# A minibinder on the helical face of a UbiD family decarboxylase

The surface covered in this study is mostly helical, with a short loop and a stretch of strand at its margins, and it mixes aromatic, aliphatic and charged side chains. It belongs to a UbiD family decarboxylase from Nitrososphaerota, of which the sequence below may be a single domain. All structures and binding effects described here are computed, and none is measured.

Target sequence: MSQIEAQYNEFTNAITQTVSNVDVNLLVKMMYLERKLPDAPPMVELVVDYNSGTNMQNKSEAIRAKYGFPMNVGEHGLTLVGQMGVPLVEEISKDRDIHFISGKATPASY

Starting binder, 65 residues: MEELEELLEQMKNADPETQSKIFKKIIKLIKKAKSKQEVKNMMSAIFNAFGKDFKFFDKIIEENS

In silico complex, binder last:
């Protein structure tokens, strides 16, 4: 493991200790892409995993009404796809019924 | 946040050995954070400070996407 990889791991581990319900690598990637391509939010596939017992129909309807992203709804979560920034992920993360948010970010090439 | 901003400013003008020591201090500050909002503010400040020149992590971030 290179020295830079070790420093990156220490950095992300420190963040995870406090922001434990969001994938830190996703956040860092989104911030990186926003820095490199400031004119367009990155394309994000956001995976939202909810706590047991959550009414997924209610959650999916609320998100669709508020944000309008294409989504797939599963038994315990949903997947959002679209151009979004860190502020939107932060807003979604405020929902106390969410267990963990993860996903992938790529450049908005379009 | 004031201590973080001072460390980030010192890091811009420091040699590589000093930069590594300062970065370890920054990591310790992140570990002391008590809320998600505080950590998010710290991440934003770090990325803003290194916006055009955040080369330390560019490769790792691209590889871990």
């Amino acid at each position: 493991m290179s020295q830079i990889e070790a420093q990156y791991n220490e950095f992300t581990n420190a963040i995870t200790q406090t922001v434990s319900n969001v994938d830190v690598n996703l956040l860092v990637k989104m911030m990186y892409l926003e820095r490199k391509l400031p004119d367009a939010p990155p394309m994000v596939e956001l995976v939202v995993d909810y706590n047991s017992g959550t009414n997924m129909q209610n959650k999916s309807e609320a998100i669709r009404a508020k944000y309008g992203f294409p989504m797939n709804v599963g038994e315990h979560g949903l997947t959002l796809v679209g151009q979004m920034g860190v502020p939107l992920v932060e807003e979604i993360s405020k929902d106390r019924d969410i267990h963990f948010i993860s996903g992938k970010a790529t450049p908005a090439s379009y | 946040m004031e201590e973080l901003e001072e460390l980030l400013e010192q890091m811009k003008n420091a040699d590589p050995e000093t930069q590594s020591k300062i970065f370890k201090k920054i990591i310790k500050l992140i570990k002391k954070a008590k809320s998600k909002q505080e950590v998010k503010n710290m991440m934003s400040a770090i990325f803003n400070a290194f916006g055009k020149d955040f080369k330390f992590f560019d490769k790792i971030i691209e590889e871990n996407s």

Each round mutates the parent, meaning the best design so far, and is judged against it. Mutations always refer to the binder.

## Round 1: F50Y and S65T

Phe50 in the binder's third helix and Ser65 at its C-terminus have no assignable contacts, because the starting design cannot be placed reliably on the target. If F50Y and S65T are made, binding is likely to be poorer. The variant is not reliably placed either, so no contact explains the difference. The starting design remains the parent.

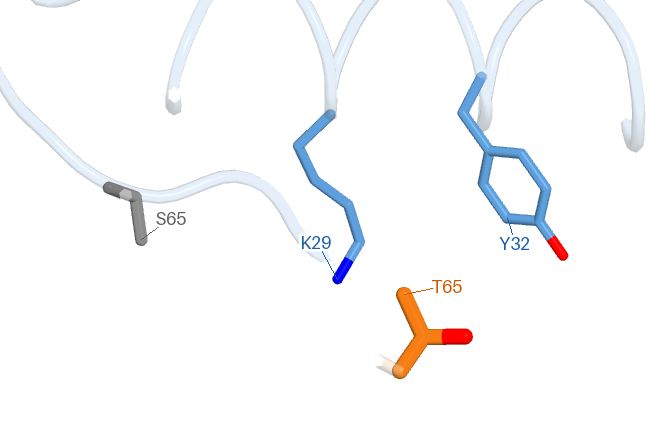
S65T near target Lys29 and Tyr32, with the old binder laid onto the new pose, the old side chain gray, the new one orange and target residues blue. Here and below, any dashes link polar atoms that lie close in one sampled model; some don't hold up in repeat predictions, and the text doesn't count them.

## Round 2: S65V

The terminal Ser65, still without defined partners, becomes valine. For this binder, S65V greatly helps predicted binding. A well-defined complex emerges, in which Val65 rests against target Asn25 and Lys104 and makes a backbone hydrogen bond with target Lys29. A small nonpolar branch may anchor the tail here; threonine has the same shape but carries a hydroxyl, and it was tested only alongside F50Y. S65V is carried forward.

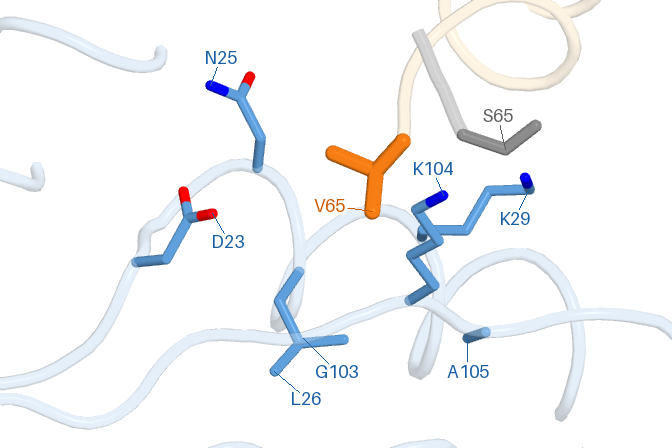
S65V with target Asn25, Lys29 and Lys104.

## Round 3: F47E and F54Y

Binder Phe47, in the third helix, lies against target Val28, Met31, Tyr32 and Arg35, while Phe54, in the following loop, has no persistent partner. Predicted affinity with F47E and F54Y declines steeply from the parent's. The model no longer settles on a binding mode. Burying a carboxylate in a largely nonpolar patch is a plausible cause, although F54Y may contribute. The parent stands.

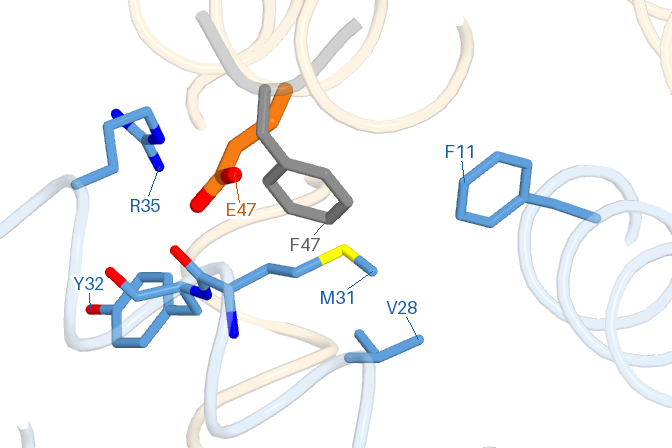
F47E with target Phe11, Val28, Met31, Tyr32 and Arg35.

## Round 4: K24N and D58N

Lys24 in the binder's second helix grazes target Gln7, and Asp58 in the fourth helix rests on target Tyr32. For the binder carrying K24N and D58N, the modelled association is favored over the parent's. Asn24 hydrogen-bonds to Gln7 and Asn58 stays on Tyr32, while binder Phe56 loses its packing against Gln7. Pairing amide with amide may account for the gain, but the mutations are not separated. Both are kept.

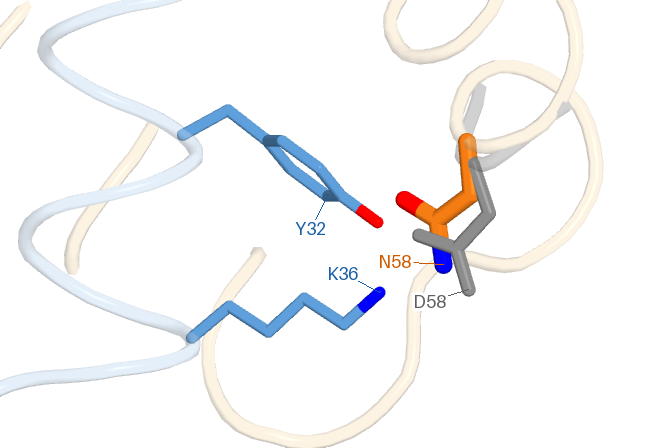
D58N with target Tyr32 and Lys36.

## Round 5: K40L

Lys40, in the binder's third helix, leans on target Glu90. Following K40L, the complex is predicted to be about equally stable. Leucine keeps that contact, suggesting that the positive charge is dispensable. Nearby, binder Lys36 trades packing on target Thr18 for hydrogen bonds to Asn21 and Ser93, and binder Met43 reaches target Leu27. Binder Asn64 loses a hydrogen bond to target Tyr8. The mutation is not retained.

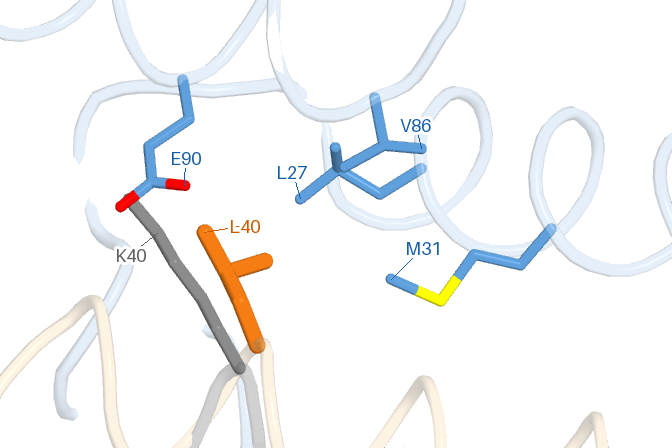
K40L with target Leu27, Met31, Val86 and Glu90.

## Round 6: K31E

Lys31, in the binder's second helix, contacts target Ala14 and shares a backbone hydrogen bond with Gln17. If K31E is made, binding is likely to be comparable. Glu31 still touches Ala14, though the Gln17 bond disappears, as does the bond from binder Asn64 to target Tyr8. The sign of the charge seems to matter little here. The parent keeps Lys31.

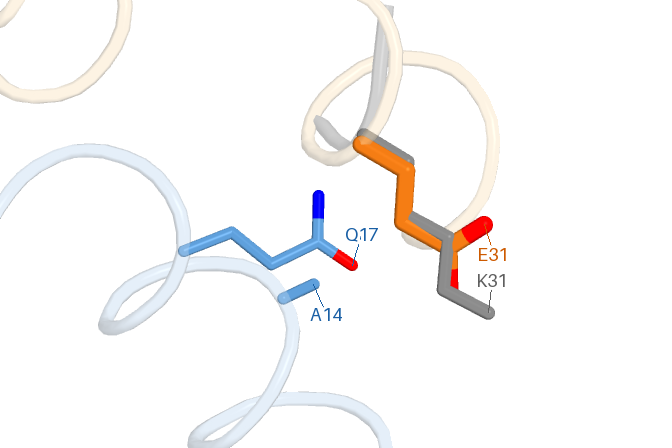
K31E with target Ala14 and Gln17.

## Round 7: M43S and I46V

In the binder's third helix, Met43 fits against target Ile15 and Met31, and Ile46 brushes Phe11. For this binder, M43S with I46V severely hinders predicted binding. The variant has no dependable placement. Both side chains shrink, probably leaving a gap in the hydrophobic contact or the binder's own core. Neither mutation is kept.

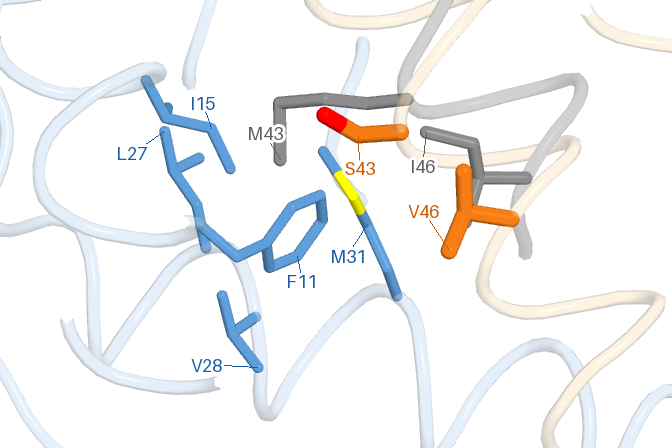
M43S and I46V with target Phe11, Ile15 and Met31.

## Round 8: I27Y and S44E

Binder Ile27, in the second helix, sits on target Glu10 and Phe11; Ser44, in the third, hydrogen-bonds to target Arg35. Computed affinity with I27Y and S44E falls far below the parent's. The pose becomes uncertain. Tyrosine may be too bulky for the isoleucine's place, or glutamate too long for the serine's bond despite its complementary charge. The parent is unchanged.

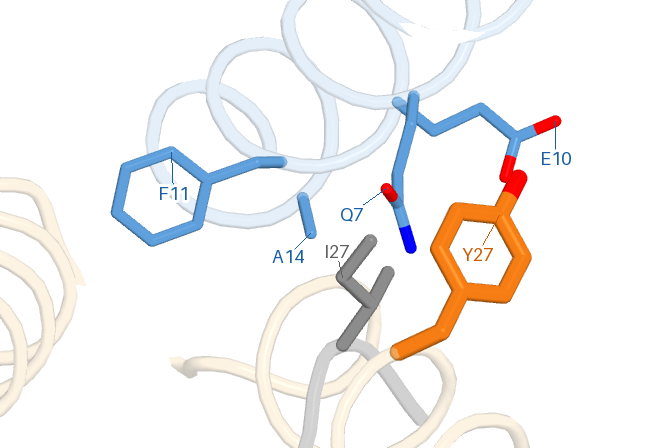
I27Y near target Glu10 and Phe11, with the variant laid onto the earlier design's pose.

## Round 9: F56P and I60E

Phe56, in the loop before the binder's fourth helix, only skims target Ile4 and Gln7. Ile60, within that helix, contacts target Ile4, Glu5 and Tyr8. For the binder carrying F56P and I60E, the predicted association is strongly favored over the parent's.

Pro56 settles onto Ile4, and Glu60 lies against Glu5 and Tyr8, even though this brings like charges together. Binder Phe54 now engages target Phe11 and Tyr32, and binder Asp53 replaces Glu62 in a salt bridge with target Lys36. Proline may organize the loop for these contacts, but neither mutation is tested alone. Both pass into the new parent.

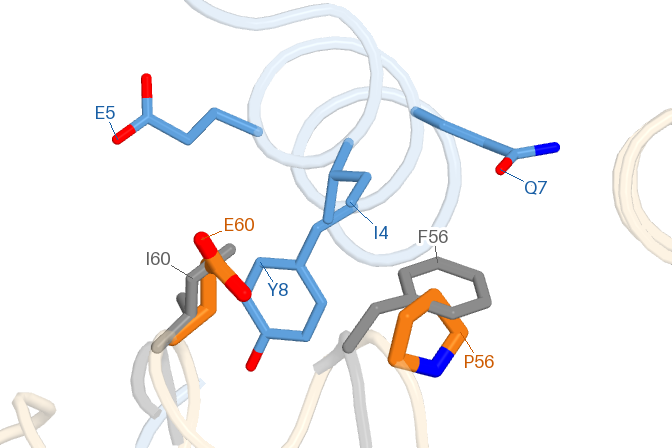
I60E and F56P with target Ile4, Glu5, Gln7 and Tyr8.

## Round 10: S20M

Ser20, in the binder's second helix, holds target Gln7 through side-chain and backbone hydrogen bonds. Following S20M, the modelled complex is much less stable. Methionine keeps the backbone bond and touches target Gln3 and Gln7, and binder Lys31 gains a salt bridge with target Glu10. These additions apparently cannot replace a small hydroxyl-bearing side chain. Ser20 stays.

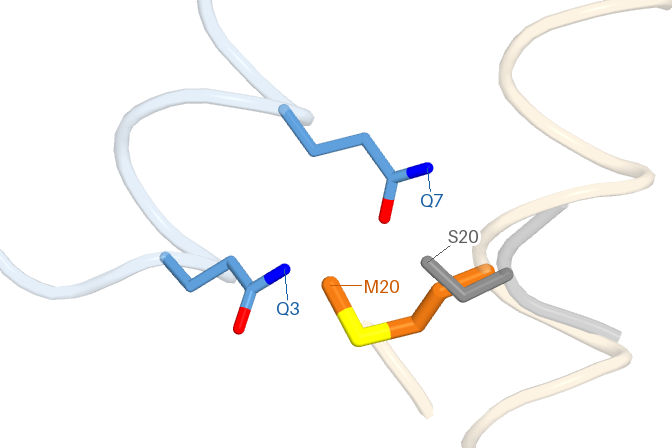
S20M with target Gln3 and Gln7.

## Round 11: N64H

Asn64, in the binder's tail, rests on target Asn25 and hydrogen-bonds to it. If N64H is made, binding is likely to be poorer. Histidine touches target Tyr8 and Asn25 and makes a backbone hydrogen bond with Lys29, but the bond to Asn25 is gone. That amide pairing may be worth more than broader contact. The parent is retained.

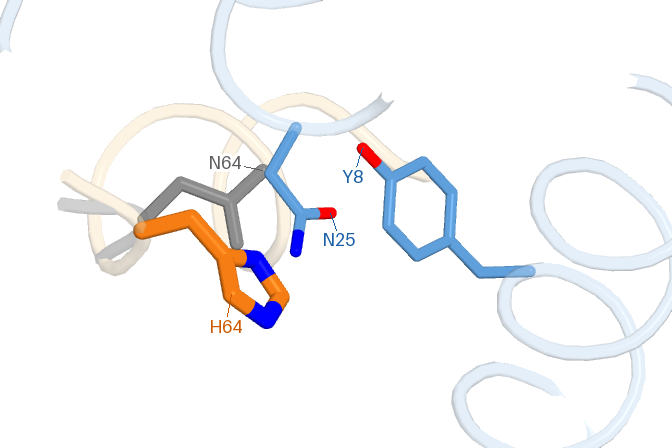
N64H with target Tyr8 and Asn25.

## Round 12: K31L

Binder Lys31, still against target Ala14 and bonded through the backbone to Gln17, becomes leucine. For this binder, K31L sharply hinders predicted binding. No convincing pose remains. Since glutamate was tolerated, albeit in an earlier parent, the position may need a polar side chain of either charge. The mutation is discarded.

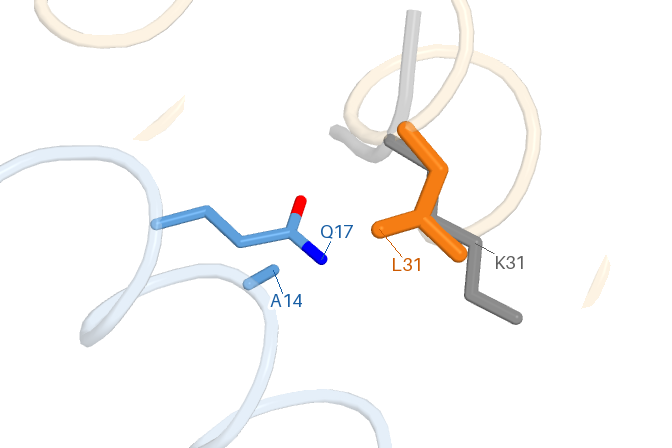
K31L with target Ala14 and Gln17.

## Round 13: S20M and N64R

Binder Ser20 and Asn64 hydrogen-bond to target Gln7 and Asn25, respectively. Expected affinity with S20M and N64R drops far below the parent's. Met20 again loses the side-chain bond to Gln7. Arg64 leaves Asn25, packing on target Tyr8 and bonding to Asn9 and, through the backbone, Lys29. S20M is already very costly alone, so arginine's share is unclear. Neither is adopted.

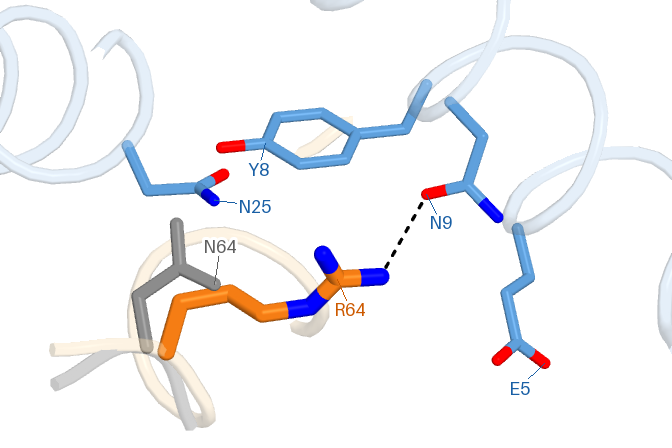
N64R with target Tyr8, Asn9 and Asn25.

## Round 14: S20F and P56S

Binder Ser20 bonds to target Gln7, and the loop residue Pro56 rests on target Ile4. For the binder carrying S20F and P56S, the computed association is heavily disfavored relative to the parent's. The binder cannot be positioned with confidence. Phenylalanine, like methionine, adds bulk and removes the hydroxyl, while serine may loosen the loop; either could be responsible. The parent stands.

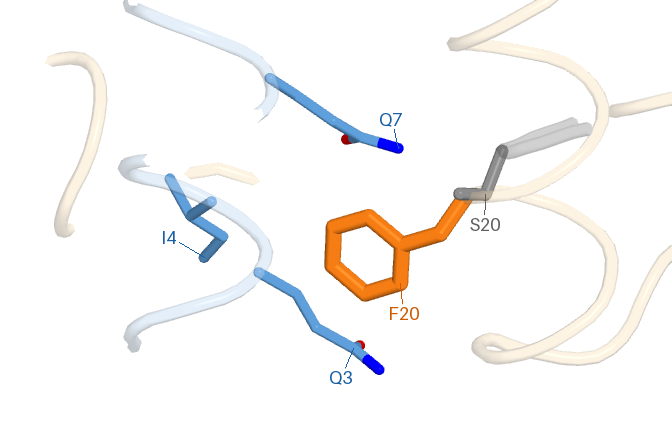
S20F with target Gln3, Ile4 and Gln7.

## Round 15: Q37H and N64R

Gln37, in the binder's third helix, has no lasting target contact, whereas Asn64 pairs with target Asn25. Following Q37H and N64R, the complex is predicted to be far less stable. His37 also finds no partner, and Arg64 turns to target Tyr8 and Asn9.

Binder Asp53 loses its salt bridge with target Lys36, and binder Phe54 leaves target Phe11 and Tyr32. Binder Phe47 and Phe57 gain contact with Phe11, and Ser20 bonds to target Gln3, evidently without compensating. Arginine is the likelier cause, though it is not isolated. Both mutations are dropped.

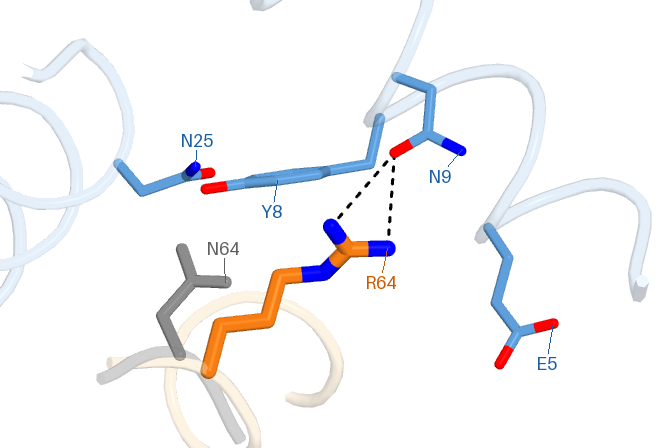
N64R with target Glu5, Tyr8, Asn9 and Asn25.

## Round 16: G51P

Gly51, in the loop after the binder's third helix, lightly touches target Arg35. If G51P is made, binding is likely to be much poorer. Proline only grazes target Arg35 and Lys36, and the salt bridge with that lysine reverts from binder Asp53 to Glu62. Glycine can adopt backbone angles closed to proline, so the loop is probably distorted. Gly51 stays.

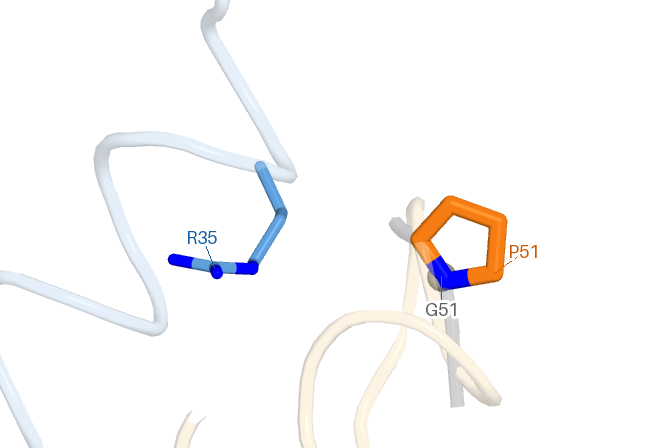
G51P with target Arg35.

## Round 17: G51P and N64R

Binder Gly51 borders target Arg35, and Asn64 bonds to target Asn25. For this binder, G51P with N64R greatly hinders predicted binding. Pro51 skims target Tyr32 and Arg35, and Arg64 again moves to Tyr8 and Asn9. Binder Glu62 displaces Asp53 at target Lys36, binder Phe54 leaves target Phe11, and binder Ser44 bonds to Arg35. Proline alone could explain a loss this large. The parent is unchanged.

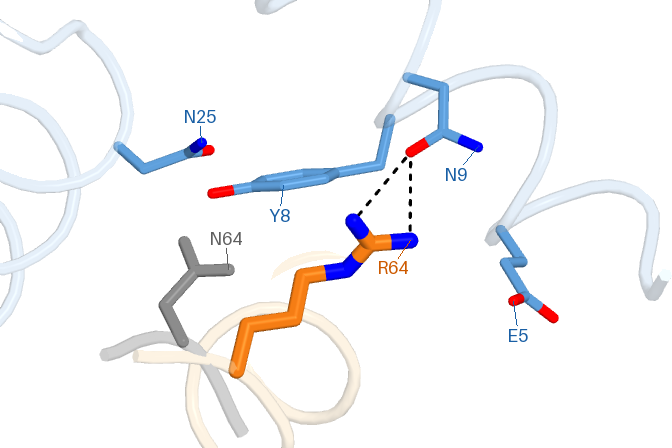
N64R with target Tyr8, Asn9 and Asn25.

## Round 18: K36E

The binder's own Lys36, in its third helix, lies across target Thr18 and Val19. Predicted affinity with K36E declines sharply from the parent's. Glutamate makes no persistent contact. Lysine's long methylene chain probably supplies packing that the shorter, acidic side chain cannot. The mutation is not kept.

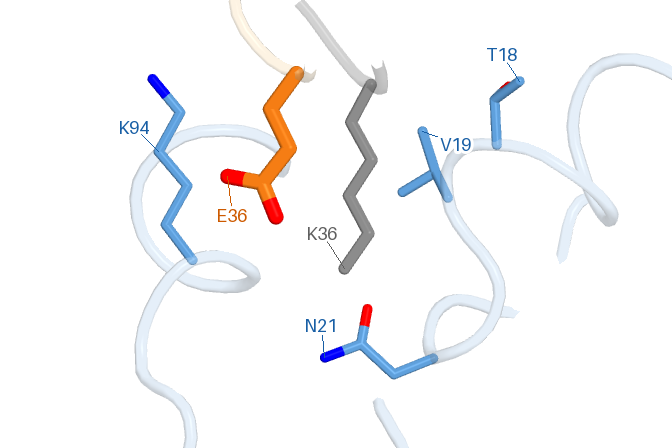
K36E with target Thr18, Val19, Asn21 and Lys94.

## The final design

The best design is the one from round 9, carrying K24N, F56P, D58N, I60E and S65V. It has a confidently modelled interface and is predicted to bind far better than the start.

Final sequence: MEELEELLEQMKNADPETQSKIFNKIIKLIKKAKSKQEVKNMMSAIFNAFGKDFKPFNKEIEENV

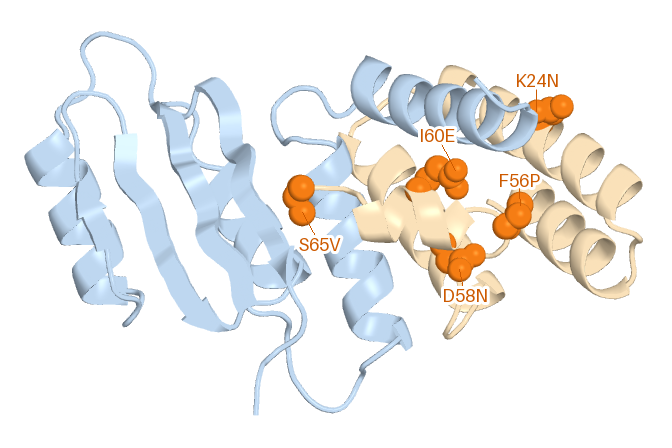
The whole final complex, with the target pale blue, the binder pale orange and side chains that differ from the start as orange spheres.

## What this target wants

The predictions favor a nonpolar center. Binder Phe23, Ile27, Ile30, Val39, Met43, Phe47 and Phe54 cover the patch around target Phe11, Ile15, Val28, Met31 and Tyr32, while binder Pro56, Phe57 and Ile61 extend the contact toward target Ile4 and Tyr8. Variants that charge, shrink or enlarge central side chains fare badly, although each carries a second mutation.

At the rim, the models favor compact hydrogen-bonding residues: binder Ser20 and Asn24 for target Gln7, and binder Asn64 for target Asn25. They also favor a small nonpolar valine at the C-terminus, binder Lys36 over target Thr18 and Val19, and a loop with Gly51 and Pro56 that presents Asp53 to target Lys36. Binder position 40 accepts lysine or leucine, and position 31 accepts either charge.

The changes predicted to weaken binding, and so best avoided, are larger side chains at binder positions 20 and 64, leucine at 31, glutamate at 36 and proline at 51.